On the target, the binder covers two helical stretches and the loop that joins them. The first helix contributes E76, A77, K79, A80, L82, A83 and S86, and the second contributes Q97, I100, R101, D104, L105, E108 and E112. Between them, the loop from D87 to Q94 offers charged and polar groups along with the ring of Y90. The surface is therefore mixed: small greasy patches around the alanines and L105, ringed by acids and a few bases. The target is a DUF6680 domain-containing protein from Roseobacteraceae, and the sequence shown may be only one domain of it. Plausible as they may look, the structures and binding effects described here are computed, not measured.

Target sequence: MALESYFTIAAVLLSPLLAVQATKFLEKSAEKRSRRIAVYRTLMATRAQRLSPAHVEALNSIDLEFTDHGDKAIREAWKALLAHFSDRSYPENQKEQWVIRHIDLLVELLFEMGKRMGFEFDKTHIRTGIYSPQAFGDMEEEQAIVRRGVVEVLLGKRAVPIRIMQETHDDQNL

The binder is a nanobody, a single antibody domain that usually grips its target through three loops, CDR1 to CDR3. Numbering runs sequentially along each chain, not by an antibody scheme.

Starting binder sequence: QVQLVESGGGLVQVGGSLRLSCVVSGSTFSGGLVGWYRQAPGKRREMVADIFKTTLIYYAGSVKGRFTISRDNAKKTSYLQMNNVKPEDTGVYYCRLYDDGDYWGQGTQVTVSS

Structure prediction before any mutation:
């Protein structure tokens, strides 16, 4: 009787504590999965705008969010892509080849991430299944020119050409 | 601690074949990017070929169809099979491993003679 009552009292006191710990664990696990999916979603959505801040920030988050033993293939693909970013051995006449390799390594990274996250996109889909209108590329080019030009003007390295427009006046007689 | 040793270089006649090897020690090797680079006298070092895993392979346009890169992860070795060599292939060939660091070998001389 007394011993049985002590076990009952202990169970009543410990159950809320165990429930709180289980809830905290589940919340942390869900938050972790959400952050990992957010990285993947951002990279997939921006795979045609590889210089965008969102794309770059998501890439740089890989070391923080994909640290599990099961993420090894993802980290290896990211390291291979990093190695490519630092490779200065492509001659000027092979810059297109550098870009092609960049895309291939990014597709490999996204394939490994998708597989780990439970998505079944193949590499062909990742490479070709995106909309990137010509107007976005043209706008990025124009913005880069404007940005570089403004910096050069502000530093005194480039003059701004101006045209002074004057009204034409008809003088009365001579 | 990580060491890369190239071998197999030497003199080869135009149109001939040569096989370069790069043995890696002090690294797990299998998860890294392995590449072969070359430098001719008076020129910058240029990428020749690289391989990630066993199937993601890329070649410089000047060697595509003539050279073949491969790796044997069990032996921690990369190979560059050079076929139908040309005089412009002459130079020092370097092996590169990128994993937890960026590692280069000492280089092996390849000279193509007519």
């Amino acid at each position: 009787m007394a011993l049985e009552s002590y076990f009952t009292i202990a169970a009543v006191l410990l159950s809320p504590l165990l429930a709180v710990q289980a809830t905290k664990f589940l919340e942390k696990s869900a938050e972790k999965r959400s952050r990992r999916i957010a990285v993947y979603r951002t990279l997939m959505a921006t795979r045609a705008q590889r210089l965008s801040p969102a794309h770059v920030e998501a890439l740089n988050s890989i070391d923080l969010e994909f640290t599990d033993h099961g993420d090894k293939a993802i980290r290896e693909a990211w390291k291979a892509l990093l190695a490519h970013f630092s490779d200065r051995s492509y001659p000027e006449n092979q810059k297109e080849q550098w870009v092609i390799r960049h895309i291939d390594l990014l597709v490999e990274l996204l394939f490994e991430m998708g597989k780990r996250m439970g998505f079944e996109f193949d590499k062909t889909h990742i490479r070709t299944g995106i909309y990137s209108p010509q107007a976005f590329g043209d706008m990025e080019e124009e913005q880069a020119i404007v940005r570089r030009g403004v910096v050069e003007v502000l530093l005194g390295k480039r003059a701004v050409p101006i045209r002074i427009m004057q009204e034409t006046h008809d003088d009365q007689n001579l | 601690q990580v060491q890369l040793v190239e071998s197999g270089g030497g003199l080869v006649q135009v149109g001939g074949s040569l096989r370069l090897s790069c043995v890696v020690s002090g690294s797990t090797f299998s998860g890294g990017l392995v590449g072969w680079y070359r430098q001719a006298p008076g020129k910058r070092r240029e990428m020749v070929a690289d391989i990630f895993k066993t199937t993601l392979i890329y070649y410089a346009g000047s060697v595509k169809g003539r050279f073949t890169i491969s790796r044997d992860n069990a032996k921690k070795t990369s190979y560059l099979q050079m076929n139908n060599v040309k005089p412009e292939d002459t130079g020092v060939y370097y092996c590169r491993l990128y994993d937890d660091g960026d590692y280069w070998g000492q280089g092996t001389q390849v000279t193509v003679s007519s």

In the starting model, binder F52 in CDR2 lay against target E76, A77, A80 and E108, while its neighbor K53 formed salt bridges with E108 and E112. Binder D50 paired with target R101, and Y58 lay over Y90, Q97 and R101. From CDR3, binder R96 paired with target D87, Y98 covered K79 and A83, and D100 paired with K79. Framework residues Y37 and M47 reached the loop at D87, S89 and Y90.

The first candidate carried the swap D100G, in CDR3. Its predicted binding was about level with the starting design, which stayed the running best. D100 had formed a salt bridge with target K79; G100, with no side chain, only grazed that lysine. The loss of the charge pair was apparently affordable in this background.

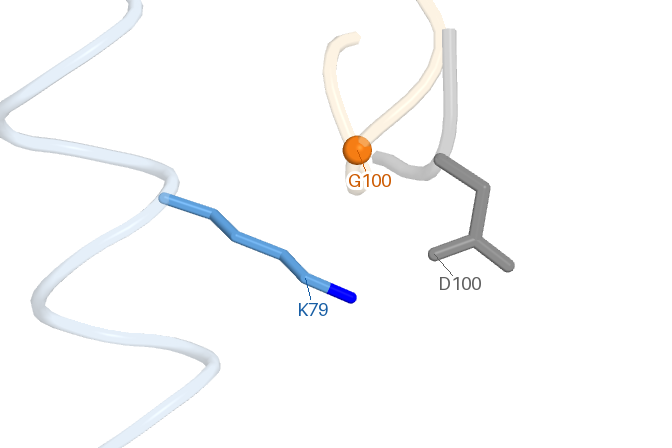
Close-up of D100G near target K79, with the old side chain in gray, the new one in orange and the target in blue. In every panel, a dashed line is a polar contact in that particular model; only those that persist from model to model count as bonds in the text.

Next came F52L, in CDR2. This candidate was a far poorer predicted binder, and the running best was kept. F52 had spread its ring across target E76, A77, A80 and E108. With leucine the model did not settle on a trustworthy placement, so no new contacts can be read. Leucine is greasy too, but smaller and without a flat ring, which may be why it could not stand in.

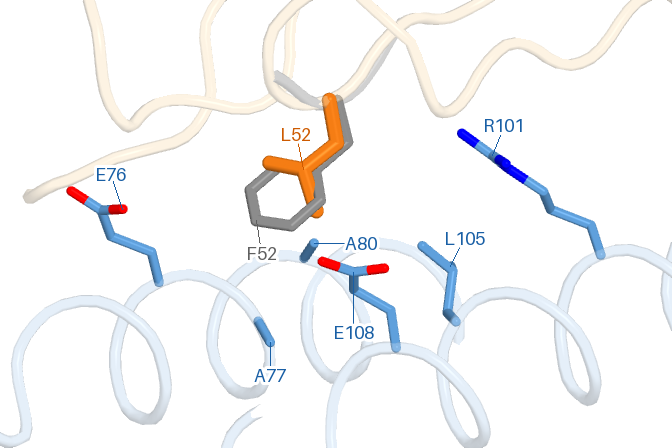
Close-up of F52L, with target residues E76, A77, A80, R101, L105 and E108.

The swap Y58F, also in CDR2, was predicted to improve binding, and this candidate became the running best. Y58 had lain against target Y90, Q97 and R101, with its side chain hydrogen-bonded to the backbone of Q97. F58 gave up that bond, kept all three neighbors and added contact with I100. A plausible reading is that a purely greasy ring suits the space beside I100 better than one carrying a hydroxyl.

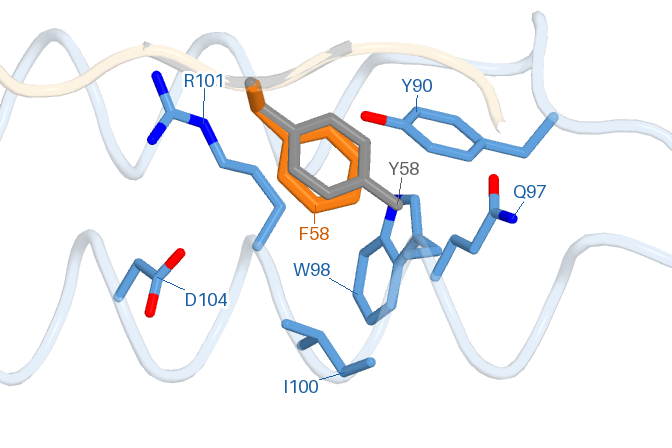
Close-up of Y58F, with target residues Y90, Q97, W98, I100, R101 and D104.

T54S followed, again in CDR2. It was predicted to be tolerated, with no real change in binding, and the running best stood. Neither T54 nor S54 held a steady contact with the target, so a neutral result is unsurprising for two small hydroxyl side chains. Elsewhere, a salt bridge between binder R96 and target D87, absent from the running best's model, reappeared without any clear benefit.

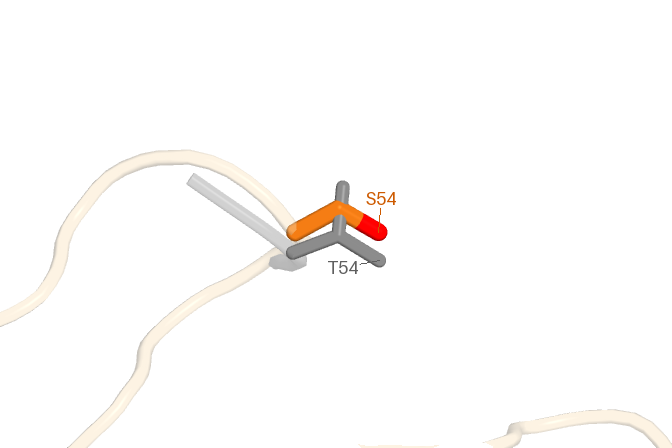
Close-up of T54S, where no target residue is close enough to be drawn.

In CDR1, the swap G31N was tried. Predicted binding was weaker, and the candidate was set aside. G31 had only brushed target E76, whereas N31 lay against it and formed a hydrogen bond. Set against that gain, binder K53 lost its packing against E108 and F58 lost its contact with Y90. The new polar contact probably cost more in the neighboring CDR2 than it returned.

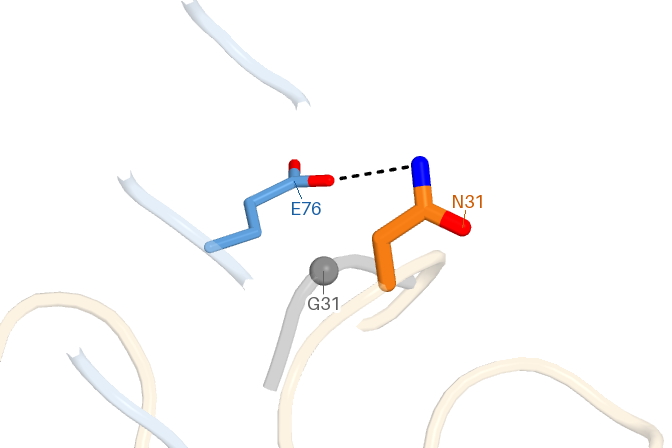
Close-up of G31N beside target E76.

I51V trimmed one carbon from a CDR2 side chain. The candidate scored level with the running best, which was retained. I51 had just touched target R101, and V51 made no steady contact. The salt bridge from binder R96 to target D87 appeared here too, again with no visible gain. So small a change between two greasy side chains at the edge of the interface would be expected to matter little.

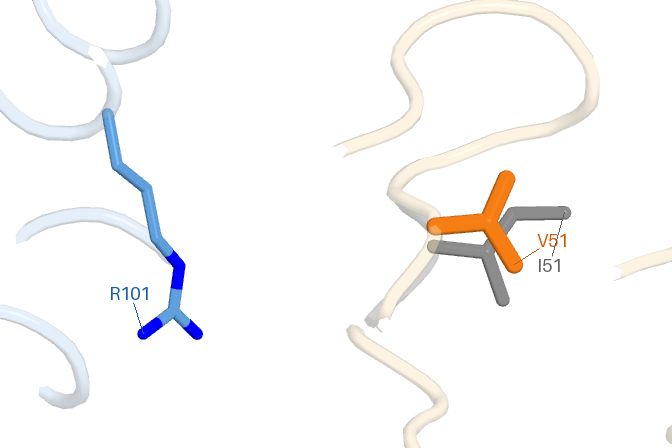
Close-up of I51V near target R101.

The next swap, R96M, fell in CDR3. It was predicted to be severely damaging, and the running best was unchanged. In that design's model R96 made only light contact with target A83, S86 and D87, though it had paired with D87 in the starting model. M96 gave no reliable placement. Methionine is long but uncharged, so the likely loss is the positive charge facing the acid D87, even though the contacts seen just before the swap looked modest.

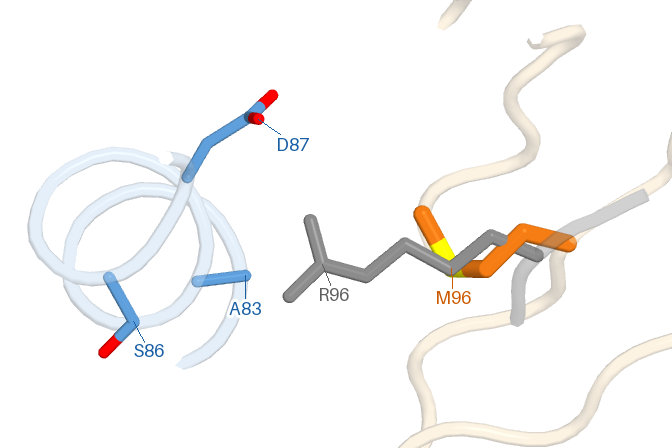
Close-up of R96M, with target residues A83, S86 and D87.

D50N exchanged an acid for its neutral amide in CDR2. The candidate was a better predicted binder and replaced the running best. D50 had formed a salt bridge with target R101; N50 hydrogen-bonded to both R101 and Y90. The model also gained a salt bridge from binder R44 to target E92 and a hydrogen bond from the backbone of binder G61 to Q94. The neutral amide may have helped by serving two partners instead of one, though the gains elsewhere could have contributed as well.

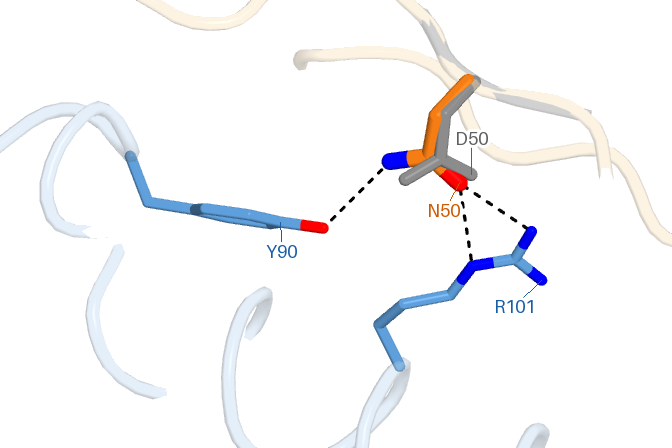
Close-up of D50N, with target residues Y90 and R101.

Attention returned to CDR3 with D100L. This candidate scored far below the running best and was dropped. D100 still paired with target K79 in the running best, and the leucine version produced no dependable placement. A greasy side chain cannot answer the lysine's charge, which probably counted against it.

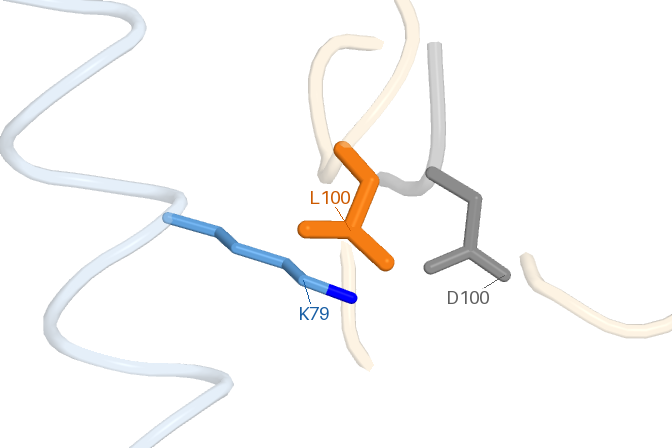
Close-up of D100L laid onto the earlier design's pose, near target K79.

D100M tested a longer, more flexible side chain at the same position. Predicted binding was again much weaker, and the running best held. As with leucine, no placement could be trusted, and the salt bridge to target K79 had no replacement. Methionine's extra reach did not make up for its missing charge, as far as the prediction shows.

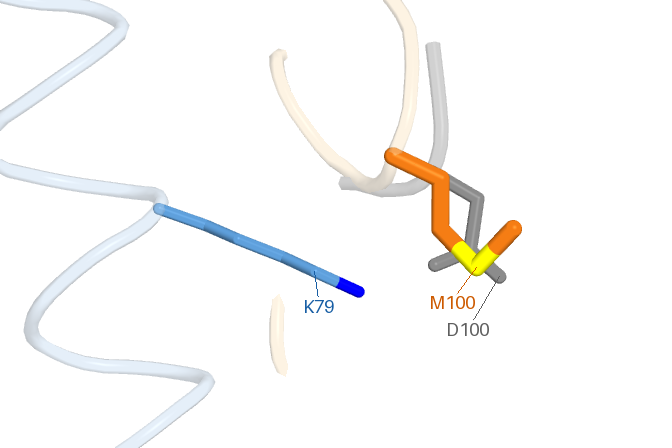
Close-up of D100M laid onto the earlier design's pose, near target K79.

With D100E, the acid stayed and grew by one carbon. The swap was predicted to be tolerated, leaving binding about the same and the running best in place. E100 kept the salt bridge with target K79. The shared negative charge is the likeliest reason that this exchange was neutral.

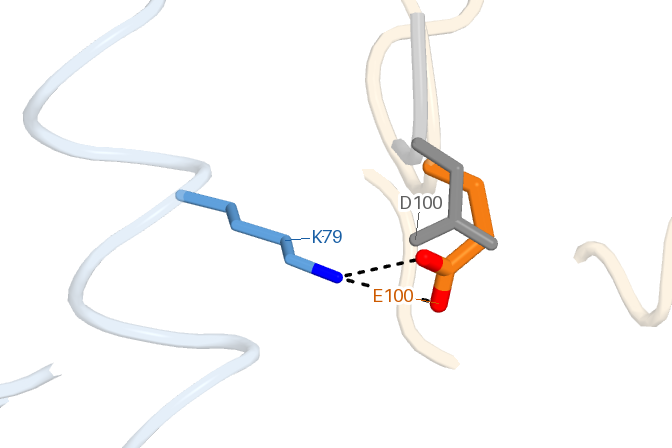
Close-up of D100E near target K79.

Y98E replaced an aromatic ring in CDR3 with an acid. It was predicted to impair binding severely, so the running best was kept. Y98 had covered target K79 and A83; E98 still lay against A83 but lost its contact with K79. An acid might have been expected to pair with that lysine, yet the model showed no such bond. Trading a broad ring for a charged chain beside an alanine probably explains much of the loss.

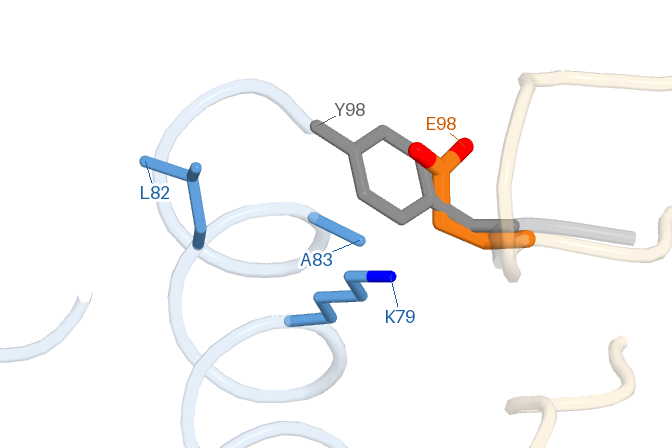
Close-up of Y98E, with target residues K79, L82 and A83.

F52Y added a single hydroxyl to the CDR2 ring. The candidate was a far poorer predicted binder, and the running best survived. F52 had by now reached target L105 as well as E76, A77, A80 and E108. The side chain of Y52 hydrogen-bonded to the backbone of E76 and A77, but its packing against E76 and L105 was lost, as was the salt bridge between binder R44 and target E92. The polar hydroxyl seems a poor fit for this largely greasy pocket.

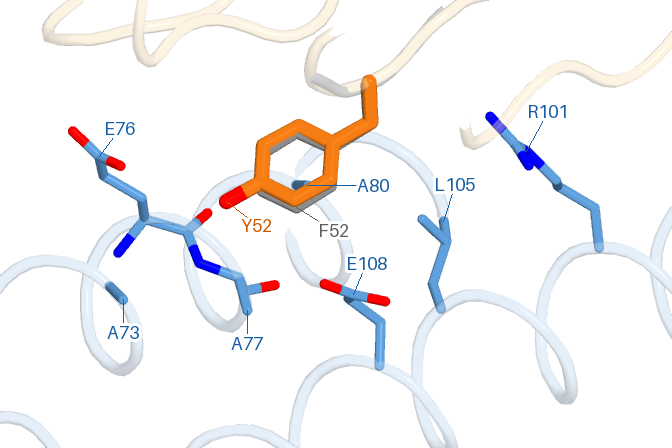
Close-up of F52Y, with target residues A73, E76, A77, A80, R101, L105 and E108.

D100S put a small polar side chain opposite target K79. Predicted binding fell sharply, and the running best stayed. The salt bridge made by D100 had no counterpart, since the serine version gave no reliable placement. Serine carries no charge to offer the lysine, but that alone does not explain why glycine had been tolerated in the starting background.

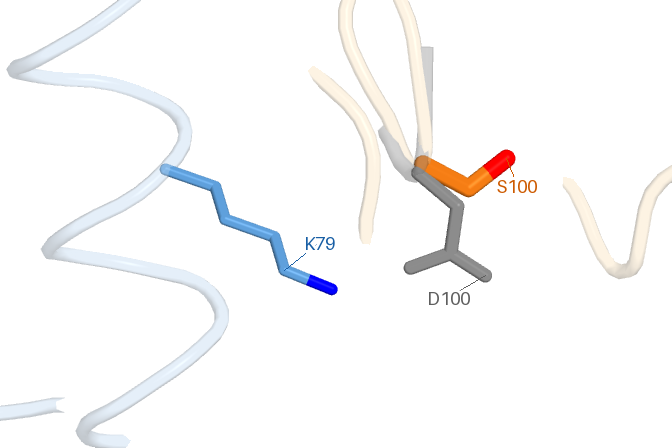
Close-up of D100S laid onto the earlier design's pose, near target K79.

F52W tried a larger aromatic at the CDR2 position. It was predicted to be highly damaging, and the running best was not displaced. F52 had touched target E76, A77, A80, L105 and E108, while tryptophan gave no placement worth reading. Its greater bulk may simply be too much for the space that phenylalanine filled.

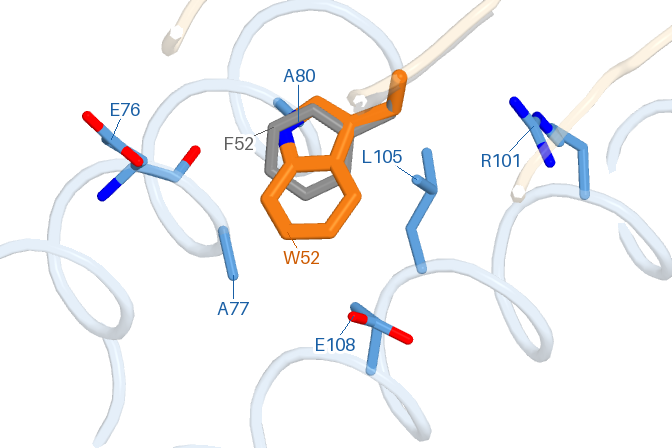
Close-up of F52W laid onto the earlier design's pose, with target residues E76, A77, A80, R101, L105 and E108.

The overall best was therefore the design carrying Y58F and D50N, a far better predicted binder than the start, with moderate confidence in its modelled interface.

Final binder sequence: QVQLVESGGGLVQVGGSLRLSCVVSGSTFSGGLVGWYRQAPGKRREMVANIFKTTLIFYAGSVKGRFTISRDNAKKTSYLQMNNVKPEDTGVYYCRLYDDGDYWGQGTQVTVSS

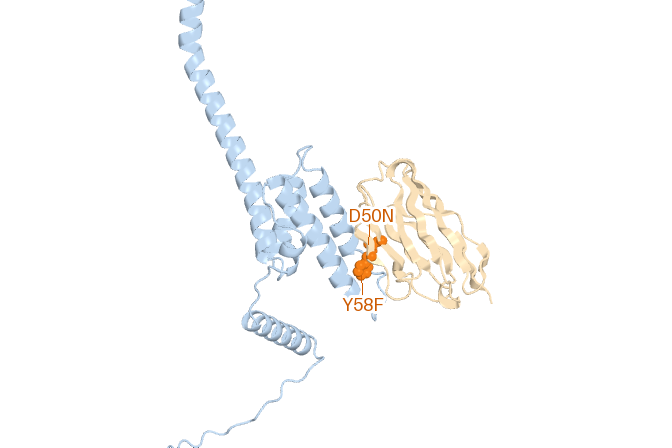
The whole final complex, with the target in pale blue, the binder in pale orange and the side chains that differ from the start as orange spheres.

Taken together, the predictions favor a binder that sets a phenylalanine at position 52 against target A77, A80 and L105; leucine, tyrosine and tryptophan all fared far worse there. They favor a second phenylalanine at 58, over Y90, Q97, I100 and R101, and a neutral asparagine at 50 that can hydrogen-bond to Y90 and R101. In CDR3, they favor keeping a positive charge at 96 near D87 and an aromatic ring at 98 over K79 and A83, though only one replacement was tried at each. Position 100 is best left acidic, facing K79: aspartate and glutamate were equivalent, while leucine, methionine and serine were predicted to be very damaging. Glycine's neutral result came in the starting background, so whether it would still be tolerated is open. Binder K53, facing E108 and E112, also looks useful but was never varied. What to avoid is a greasy or uncharged polar side chain opposite K79, an acid in place of the ring at 98, and new contacts at the rim, such as N31 with E76, that come at the expense of CDR2 packing. Small changes at 51 and 54 appear to matter little.